# A nanobody against a hydrophobic surface of a polyketide cyclase

The surface that this nanobody covers on its target, a polyketide cyclase from Pseudomonadota, is largely hydrophobic. Strands, helices and loops contribute aromatic, aliphatic and methionine side chains, with a few polar groups among them.

Target sequence: MKEETTFDFNMSALRVWSLISDLRGYARWHPIYRIAGDAERGAEMDVTWLLFKGDRKMTTQMVINRLTKPQLIGWQMGVKGFLTFDERYEIEPIANGVSIHHSVECRGIIGGLVGRMMRKGLRRTMRVQDAAFLALLRRQSRLPGRSMRHHRRPIKPPPPPPGAAND

Starting nanobody: QVQLQESGGGLVQAGGSLRLSCAASERLDEFYVMGWYRQAPGKEREFVATIPYSGTAVYADSVKGRFTISRDNAKNTVYLQMNSLKPEDTAVYYCAAILILLFSAVAYWGQGTQVTVSS

This is the structural model for those sequences.
Amino acid sequence: MKEETTFDFNMSALRVWSLISDLRGYARWHPIYRIAGDAERGAEMDVTWLLFKGDRKMTTQMVINRLTKPQLIGWQMGVKGFLTFDERYEIEPIANGVSIHHSVECRGIIGGLVGRMMRKGLRRTMRVQDAAFLALLRRQSRLPGRSMRHHRRPIKPPPPPPGAAND
Amino acid sequence: QVQLQESGGGLVQAGGSLRLSCAASERLDEFYVMGWYRQAPGKEREFVATIPYSGTAVYADSVKGRFTISRDNAKNTVYLQMNSLKPEDTAVYYCAAILILLFSAVAYWGQGTQVTVSS
Repeated sequence: MKEETTFDFNMSALRVWSLISDLRGYARWHPIYRIAGDAERGAEMDVTWLLFKGDRKMTTQMVINRLTKPQLIGWQMGVKGFLTFDERYEIEPIANGVSIHHSVECRGIIGGLVGRMMRKGLRRTMRVQDAAFLALLRRQSRLPGRSMRHHRRPIKPPPPPPGAAND
Repeated sequence: QVQLQESGGGLVQAGGSLRLSCAASERLDEFYVMGWYRQAPGKEREFVATIPYSGTAVYADSVKGRFTISRDNAKNTVYLQMNSLKPEDTAVYYCAAILILLFSAVAYWGQGTQVTVSS
């Protein structure tokens, strides 16, 4: 089972890449993830989930399984062979900026069952993540000519979505 | 941390029945998918049955029609009714609680209970 979203933004692919691939920086904008590592193909790192508006935390593992600068980043989470989620972002240049493709694919022995059970919650959660990233892109597009690599502009994280753990 | 305790294993004649129970140390809400897995000596752990908080249970083909998984959410307990047991059903049976996060899962395993089916 796979859920996909797409949205466009007037920004260079390399600049979008610098934001989406800065995994440690997710804590400043991402409503749910706190990632303890840098983007490197095959890297395994901790992901801390901010549940119930941050009142509860849970730490799991993710593995970077896709990394092609500045086009593609993806990772796998869950329990291998049993229930996994492959999340990826693809950045496609277009005439006026980029098209950003976001997908999550649910796989494994119970992947079909869980995917059917959670389809609405998965879609809602993806919309919340996409809204948060779009808000980051808008804030960064208003900043005059500074490189994200030299320092990051602190940004206010969006509020956690209602029922972020599931719906 | 969820802790799981299986019970109800033992020795049984082929064609017989056993009922396995799995008690959880804390309340398992709608974010948990419960299941049973088994591992015979020298083999990989294999799927037996799974049941969501609400909805239809799923079974491995090798046990479909013979085994029934059920869930008592009020008692935080999952059951596996095993009928028409065969010697090839001999294994250590593990209870699992799978916490479904947004785009991830965490598995909690019991210590296992031995089921031995003699011919």

Numbering runs sequentially along each chain, without an antibody scheme. All structures and changes in binding are computed, not measured. Each step modifies the parent sequence, the best design so far, which changes only when a variant improves on it.

## Step 1: F31G and S104G

Together, F31G and S104G are expected to reduce affinity. Binder S104, in CDR3, touches target W49 and M77 and hydrogen-bonds to the G78 backbone, whereas F31, in CDR1, has no stable partner. The variant cannot be placed reliably, and neither replacement can be singled out.

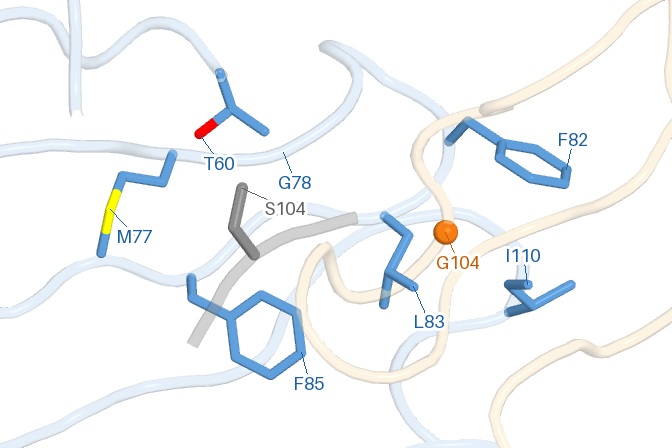
S104G overlaid on the parent pose near target M77, G78 and F85, with the old side chain gray, the new residue orange and the target blue. In every panel, a dashed line is a polar contact in that particular model; the description keeps to bonds found in a majority of the models.

## Step 2: I100T

With I100T, predicted affinity falls. Binder I100, in CDR3, lies against target L83, V114 and M118. The variant's placement is uncertain, but threonine's hydroxyl probably suits these nonpolar neighbors poorly.

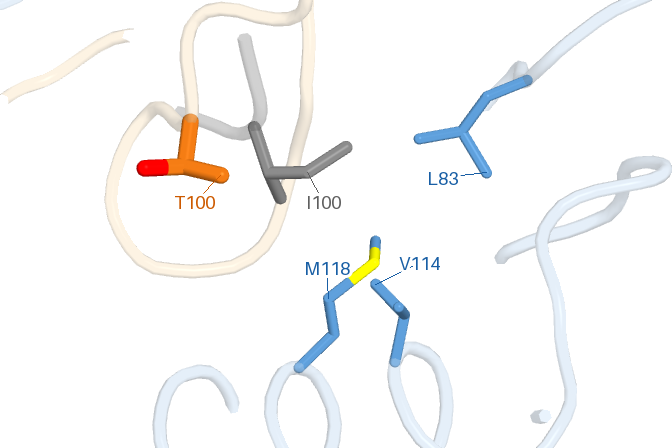
I100T beside target L83, V114 and M118.

## Step 3: F31S

The F31S variant is predicted to bind more weakly. Binder F31 has no consistent contact to lose, and the variant yields no dependable complex, so contacts do not explain the result.

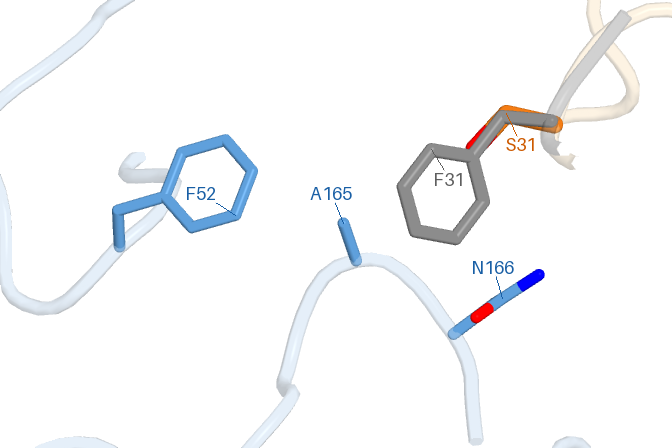
F31S overlaid on the parent pose near target F52, A165 and N166.

## Step 4: L102P and A107R

L102P and A107R are expected to enhance affinity greatly, and both enter the parent sequence. Binder P102 keeps leucine's contacts with target I32 and W49 but loses T125, while binder R107 meets target V79 as alanine did. Proline may stiffen CDR3 in a useful shape, although its effect cannot be separated from arginine's.

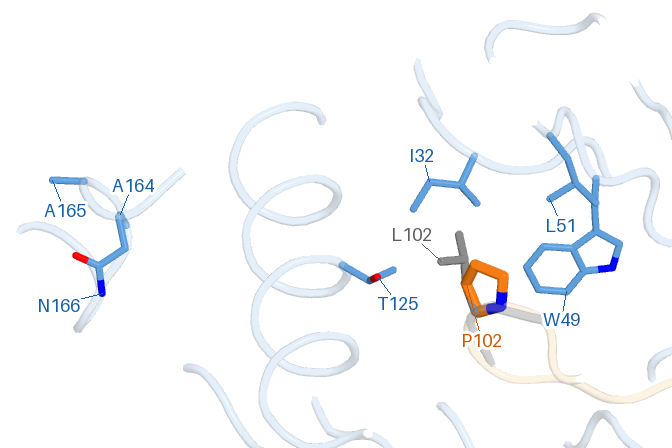
L102P among target I32, W49, L51 and T125.

## Step 5: F31N and I98V

Predicted affinity rises with F31N and I98V, and both are carried forward. Binder position 31 still lacks a steady partner, and V98, in CDR3, retains isoleucine's contact with target F82. The contacts offer no clear reason for the gain.

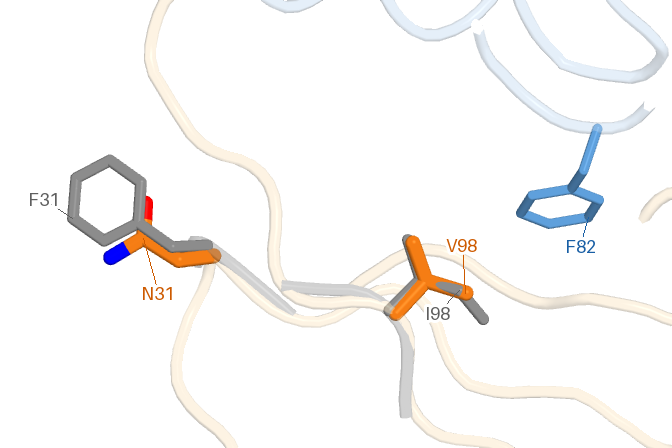
I98V and F31N, shown with target F82.

## Step 6: F103M and S104G

F103M with S104G leaves predicted affinity about level. Binder F103, in CDR3, reaches target E87, V104, L122, T125, M126 and Q129, and flexible, nonpolar methionine keeps all but M126. Binder G104 loses the hydrogen bond to target G78, perhaps offset by a new salt bridge between binder E26 and target R56.

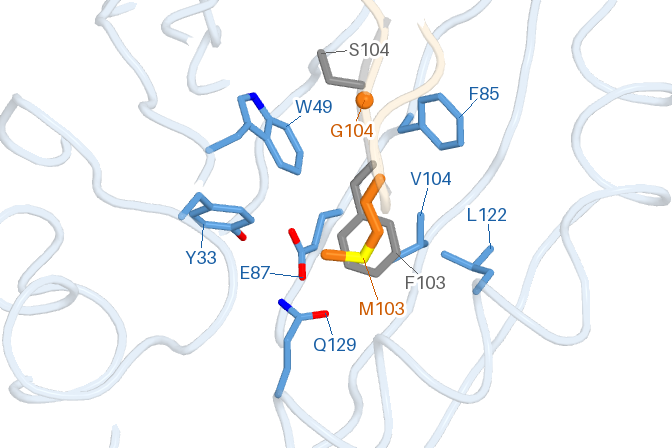
F103M and S104G near target W49, E87, V104 and L122.

## Step 7: I100T and A105L

The combination of I100T and A105L is predicted to bind far more weakly. In the parent sequence, I100 meets target M118, and A105, also in CDR3, meets target L83. No reliable arrangement emerges for the variant. Threonine was unfavorable alone, so leucine's share is uncertain.

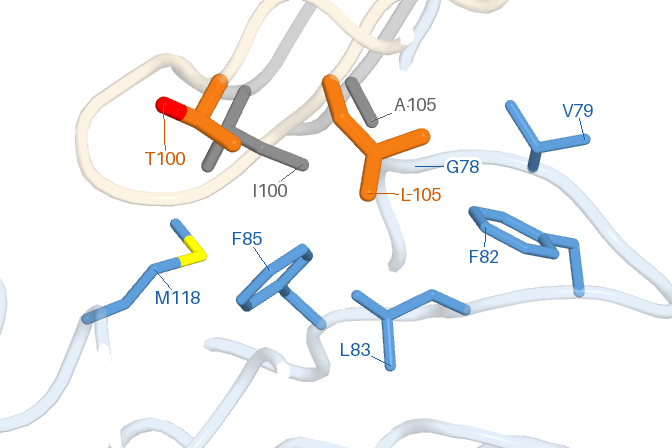
A105L and I100T near target V79, F82, L83 and M118.

## Step 8: T56E and S104R

Little change in affinity is expected from T56E and S104R. Binder position 56, in CDR2, gives up a marginal contact with target L113. Binder R104 stays against target W49 but loses the G78 hydrogen bond. Nearby, binder I100 and P102 gain contacts while L99 and L101 lose some, possibly an even exchange.

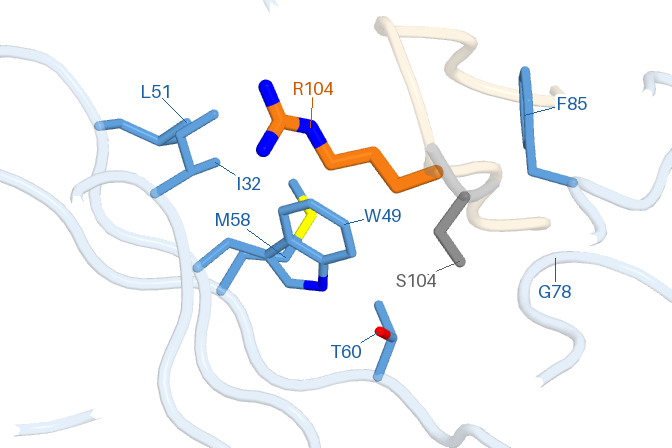
S104R among target W49, M58, G78 and F85.

## Step 9: V106G

Predicted affinity falls steeply with V106G. Valine and glycine alike only graze target M58, T60 and V79, so direct packing does not account for the loss. The branched valine may restrain the CDR3 backbone, which glycine would loosen.

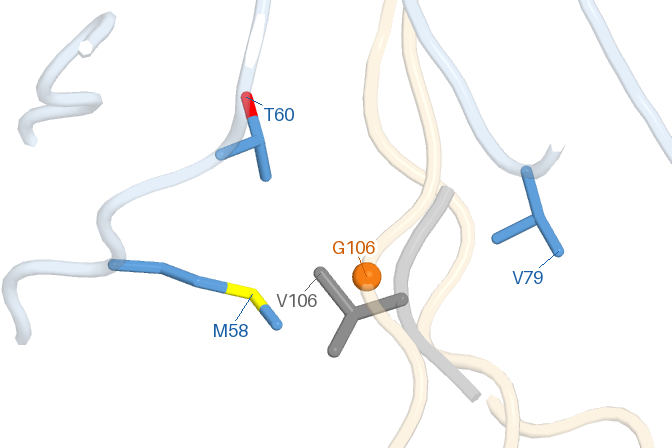
V106G beside target M58, T60 and V79.

## Step 10: T56V and A105R

T56V and A105R are expected to reduce affinity sharply. Binder T56 only brushes target L113, whereas binder A105 rests on target L83. A long, charged arginine at that hydrophobic site is the likelier cause, but the replacements are coupled and the variant has no trustworthy pose.

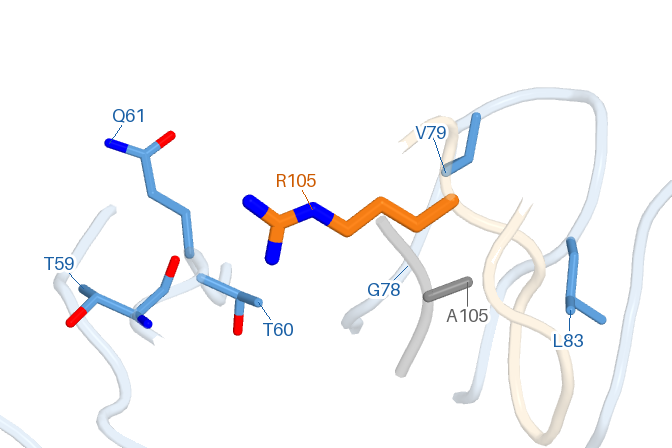
A105R overlaid on the parent pose near target T60, G78, V79 and L83.

## Step 11: F103S and A105I

With F103S and A105I, the nanobody is predicted to bind about as tightly as before. Binder S103 trades the ring's broad packing for a hydrogen bond to target Y33. Binder I105 extends beyond target L83 to V79, F82 and F85, which may compensate.

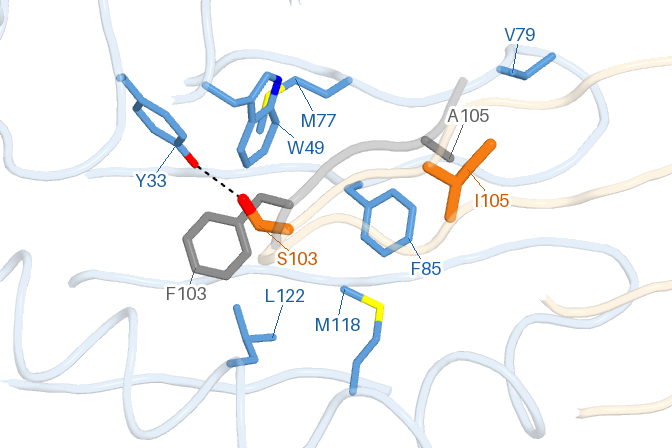
F103S and A105I near target Y33, V79, F85 and L122.

## Step 12: V98A and L101Y

V98A plus L101Y brings a large fall in predicted affinity. Binder V98 contacts target F82, and L101, in CDR3, nestles among target W49, L51 and M58. Alanine may leave a gap, or tyrosine may crowd its neighbors, but the variant is modelled too uncertainly to tell.

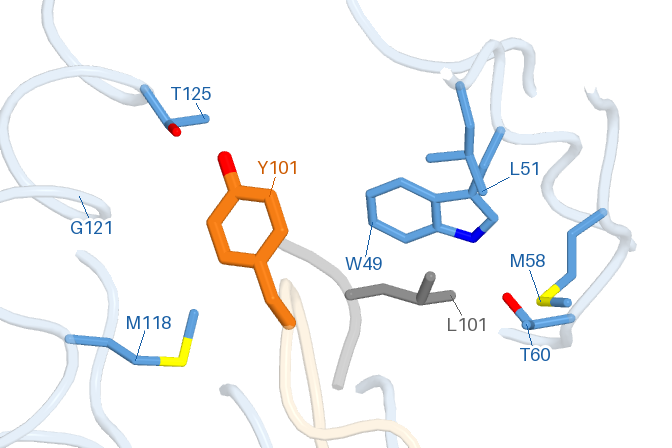
L101Y overlaid on the parent pose near target W49, L51 and M58.

## Step 13: T50I and R107Y

The variant carrying T50I and R107Y is predicted to bind much more weakly. Binder T50, in CDR2, touches target F82, whereas isoleucine finds no stable partner. Binder Y107 keeps target V79 and adds F82, while binder V98 loses its own contact with that ring.

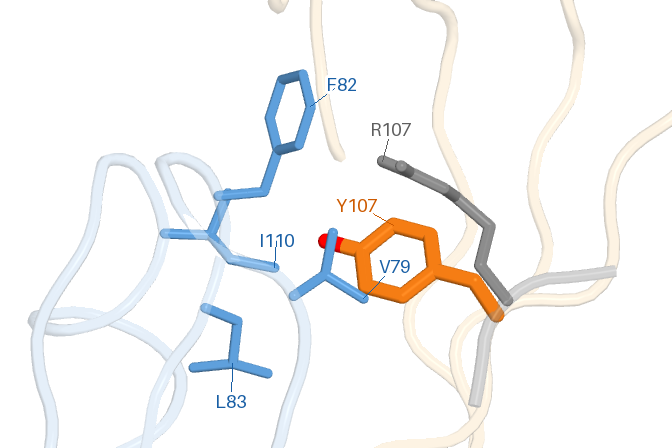
R107Y beside target V79, F82, L83 and I110.

## Step 14: T56S and R107Y

Pairing T56S with R107Y leaves predicted affinity essentially unchanged. Serine, like threonine, skims target L113, and tyrosine again spans target V79 and F82. Because tyrosine is tolerated here, T50I is the likelier source of the loss in step 13.

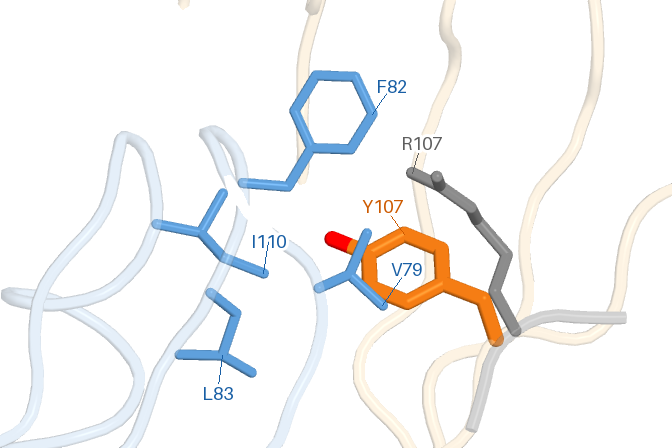
R107Y with target V79, F82, L83 and I110 around it.

## Step 15: I100L and L101H

Predicted affinity falls with I100L and L101H. Binder position 100 shifts from target M118 to V114, and binder H101 retains target W49, L51 and M58. Either leucine's different branching or histidine's polarity could weaken the hydrophobic fit.

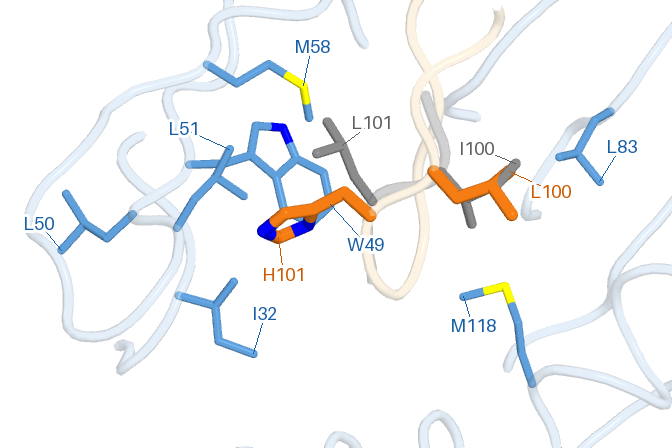
L101H and I100L near target W49, L51, M58 and M118.

## Step 16: P52F

P52F is predicted to make binding much tighter and joins the parent sequence. Binder P52, in CDR2, touches target L113 and M117; phenylalanine keeps both and adds I110 and V114. Since this replacement comes alone, the gain belongs to it, probably because the ring buries more of the nonpolar helix face and adjoining loop.

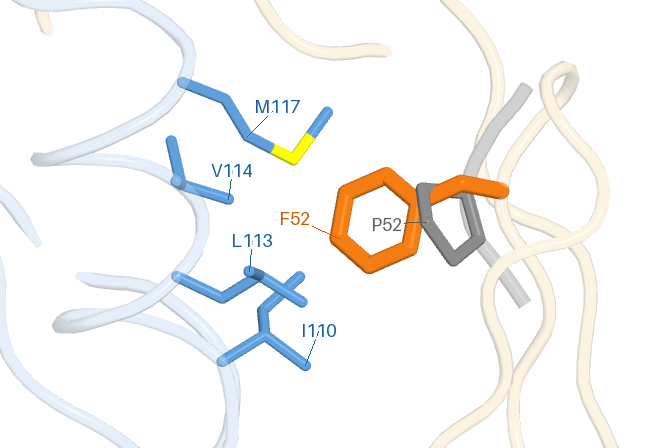
P52F against target I110, L113, V114 and M117.

## Step 17: S54G and F103G

S54G and F103G have little effect on predicted affinity. Binder position 54, in CDR2, has no steady contact in either form. Binder G103 gives up extensive packing and only lightly meets target W49, M77, F85 and L122. New contacts from binder I100, P102 and S104 may compensate. A side chain with many neighbors is not necessarily essential.

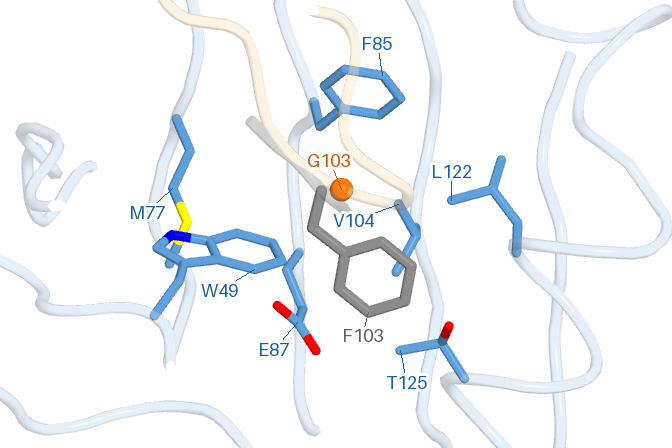
F103G among target W49, M77, F85 and L122.

## Step 18: F103D and Y108D

F103D with Y108D is expected to reduce affinity. Binder D103 keeps only target F85 from the ring's packing and puts a negative charge near target E87. Repulsion is plausible, given that uncharged replacements here were tolerated. However, binder position 108, in CDR3, also loses a faint contact with target M58.

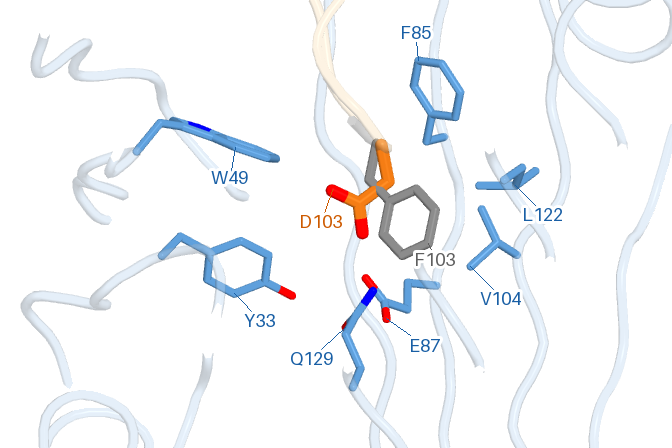
F103D near target F85, E87 and L122.

## What this target asks of a binder

The best design, from step 16, carries F31N, P52F, I98V, L102P and A107R. It is predicted to bind far more tightly than the start, with a confidently modelled interface.

Final sequence: QVQLQESGGGLVQAGGSLRLSCAASERLDENYVMGWYRQAPGKEREFVATIFYSGTAVYADSVKGRFTISRDNAKNTVYLQMNSLKPEDTAVYYCAAVLILPFSAVRYWGQGTQVTVSS

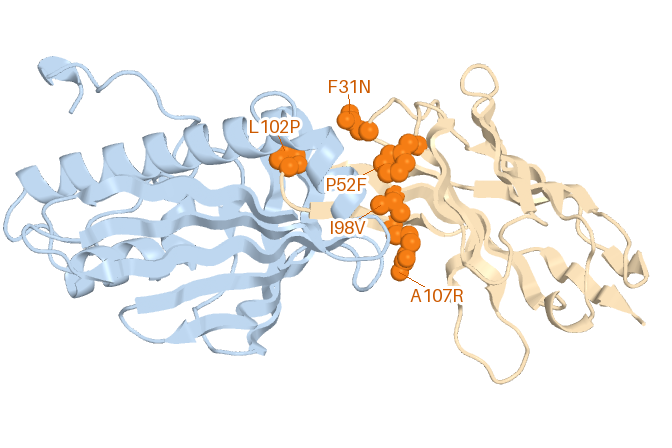
The final complex, with the target pale blue, the binder pale orange and side chains that differ from the start as orange spheres.

The predictions favor broad hydrophobic coverage, most clearly through an aromatic ring at binder position 52 against target I110, L113, V114 and M117. Binder F47, T50 and V98 gather around target F82. In CDR3, nonpolar I100 suits target L83 and M118, and binder L101 suits target W49, L51 and M58. Binder P102 and R107 are favored as a pair, and V106 may support the loop's shape.

The predictions disfavor threonine at binder position 100 and glycine at 106. Paired replacements also caution, less conclusively, against isoleucine at 50, polar rings at 101, arginine at 105 and a negative charge at 103, a position that otherwise accepts side chains of very different sizes.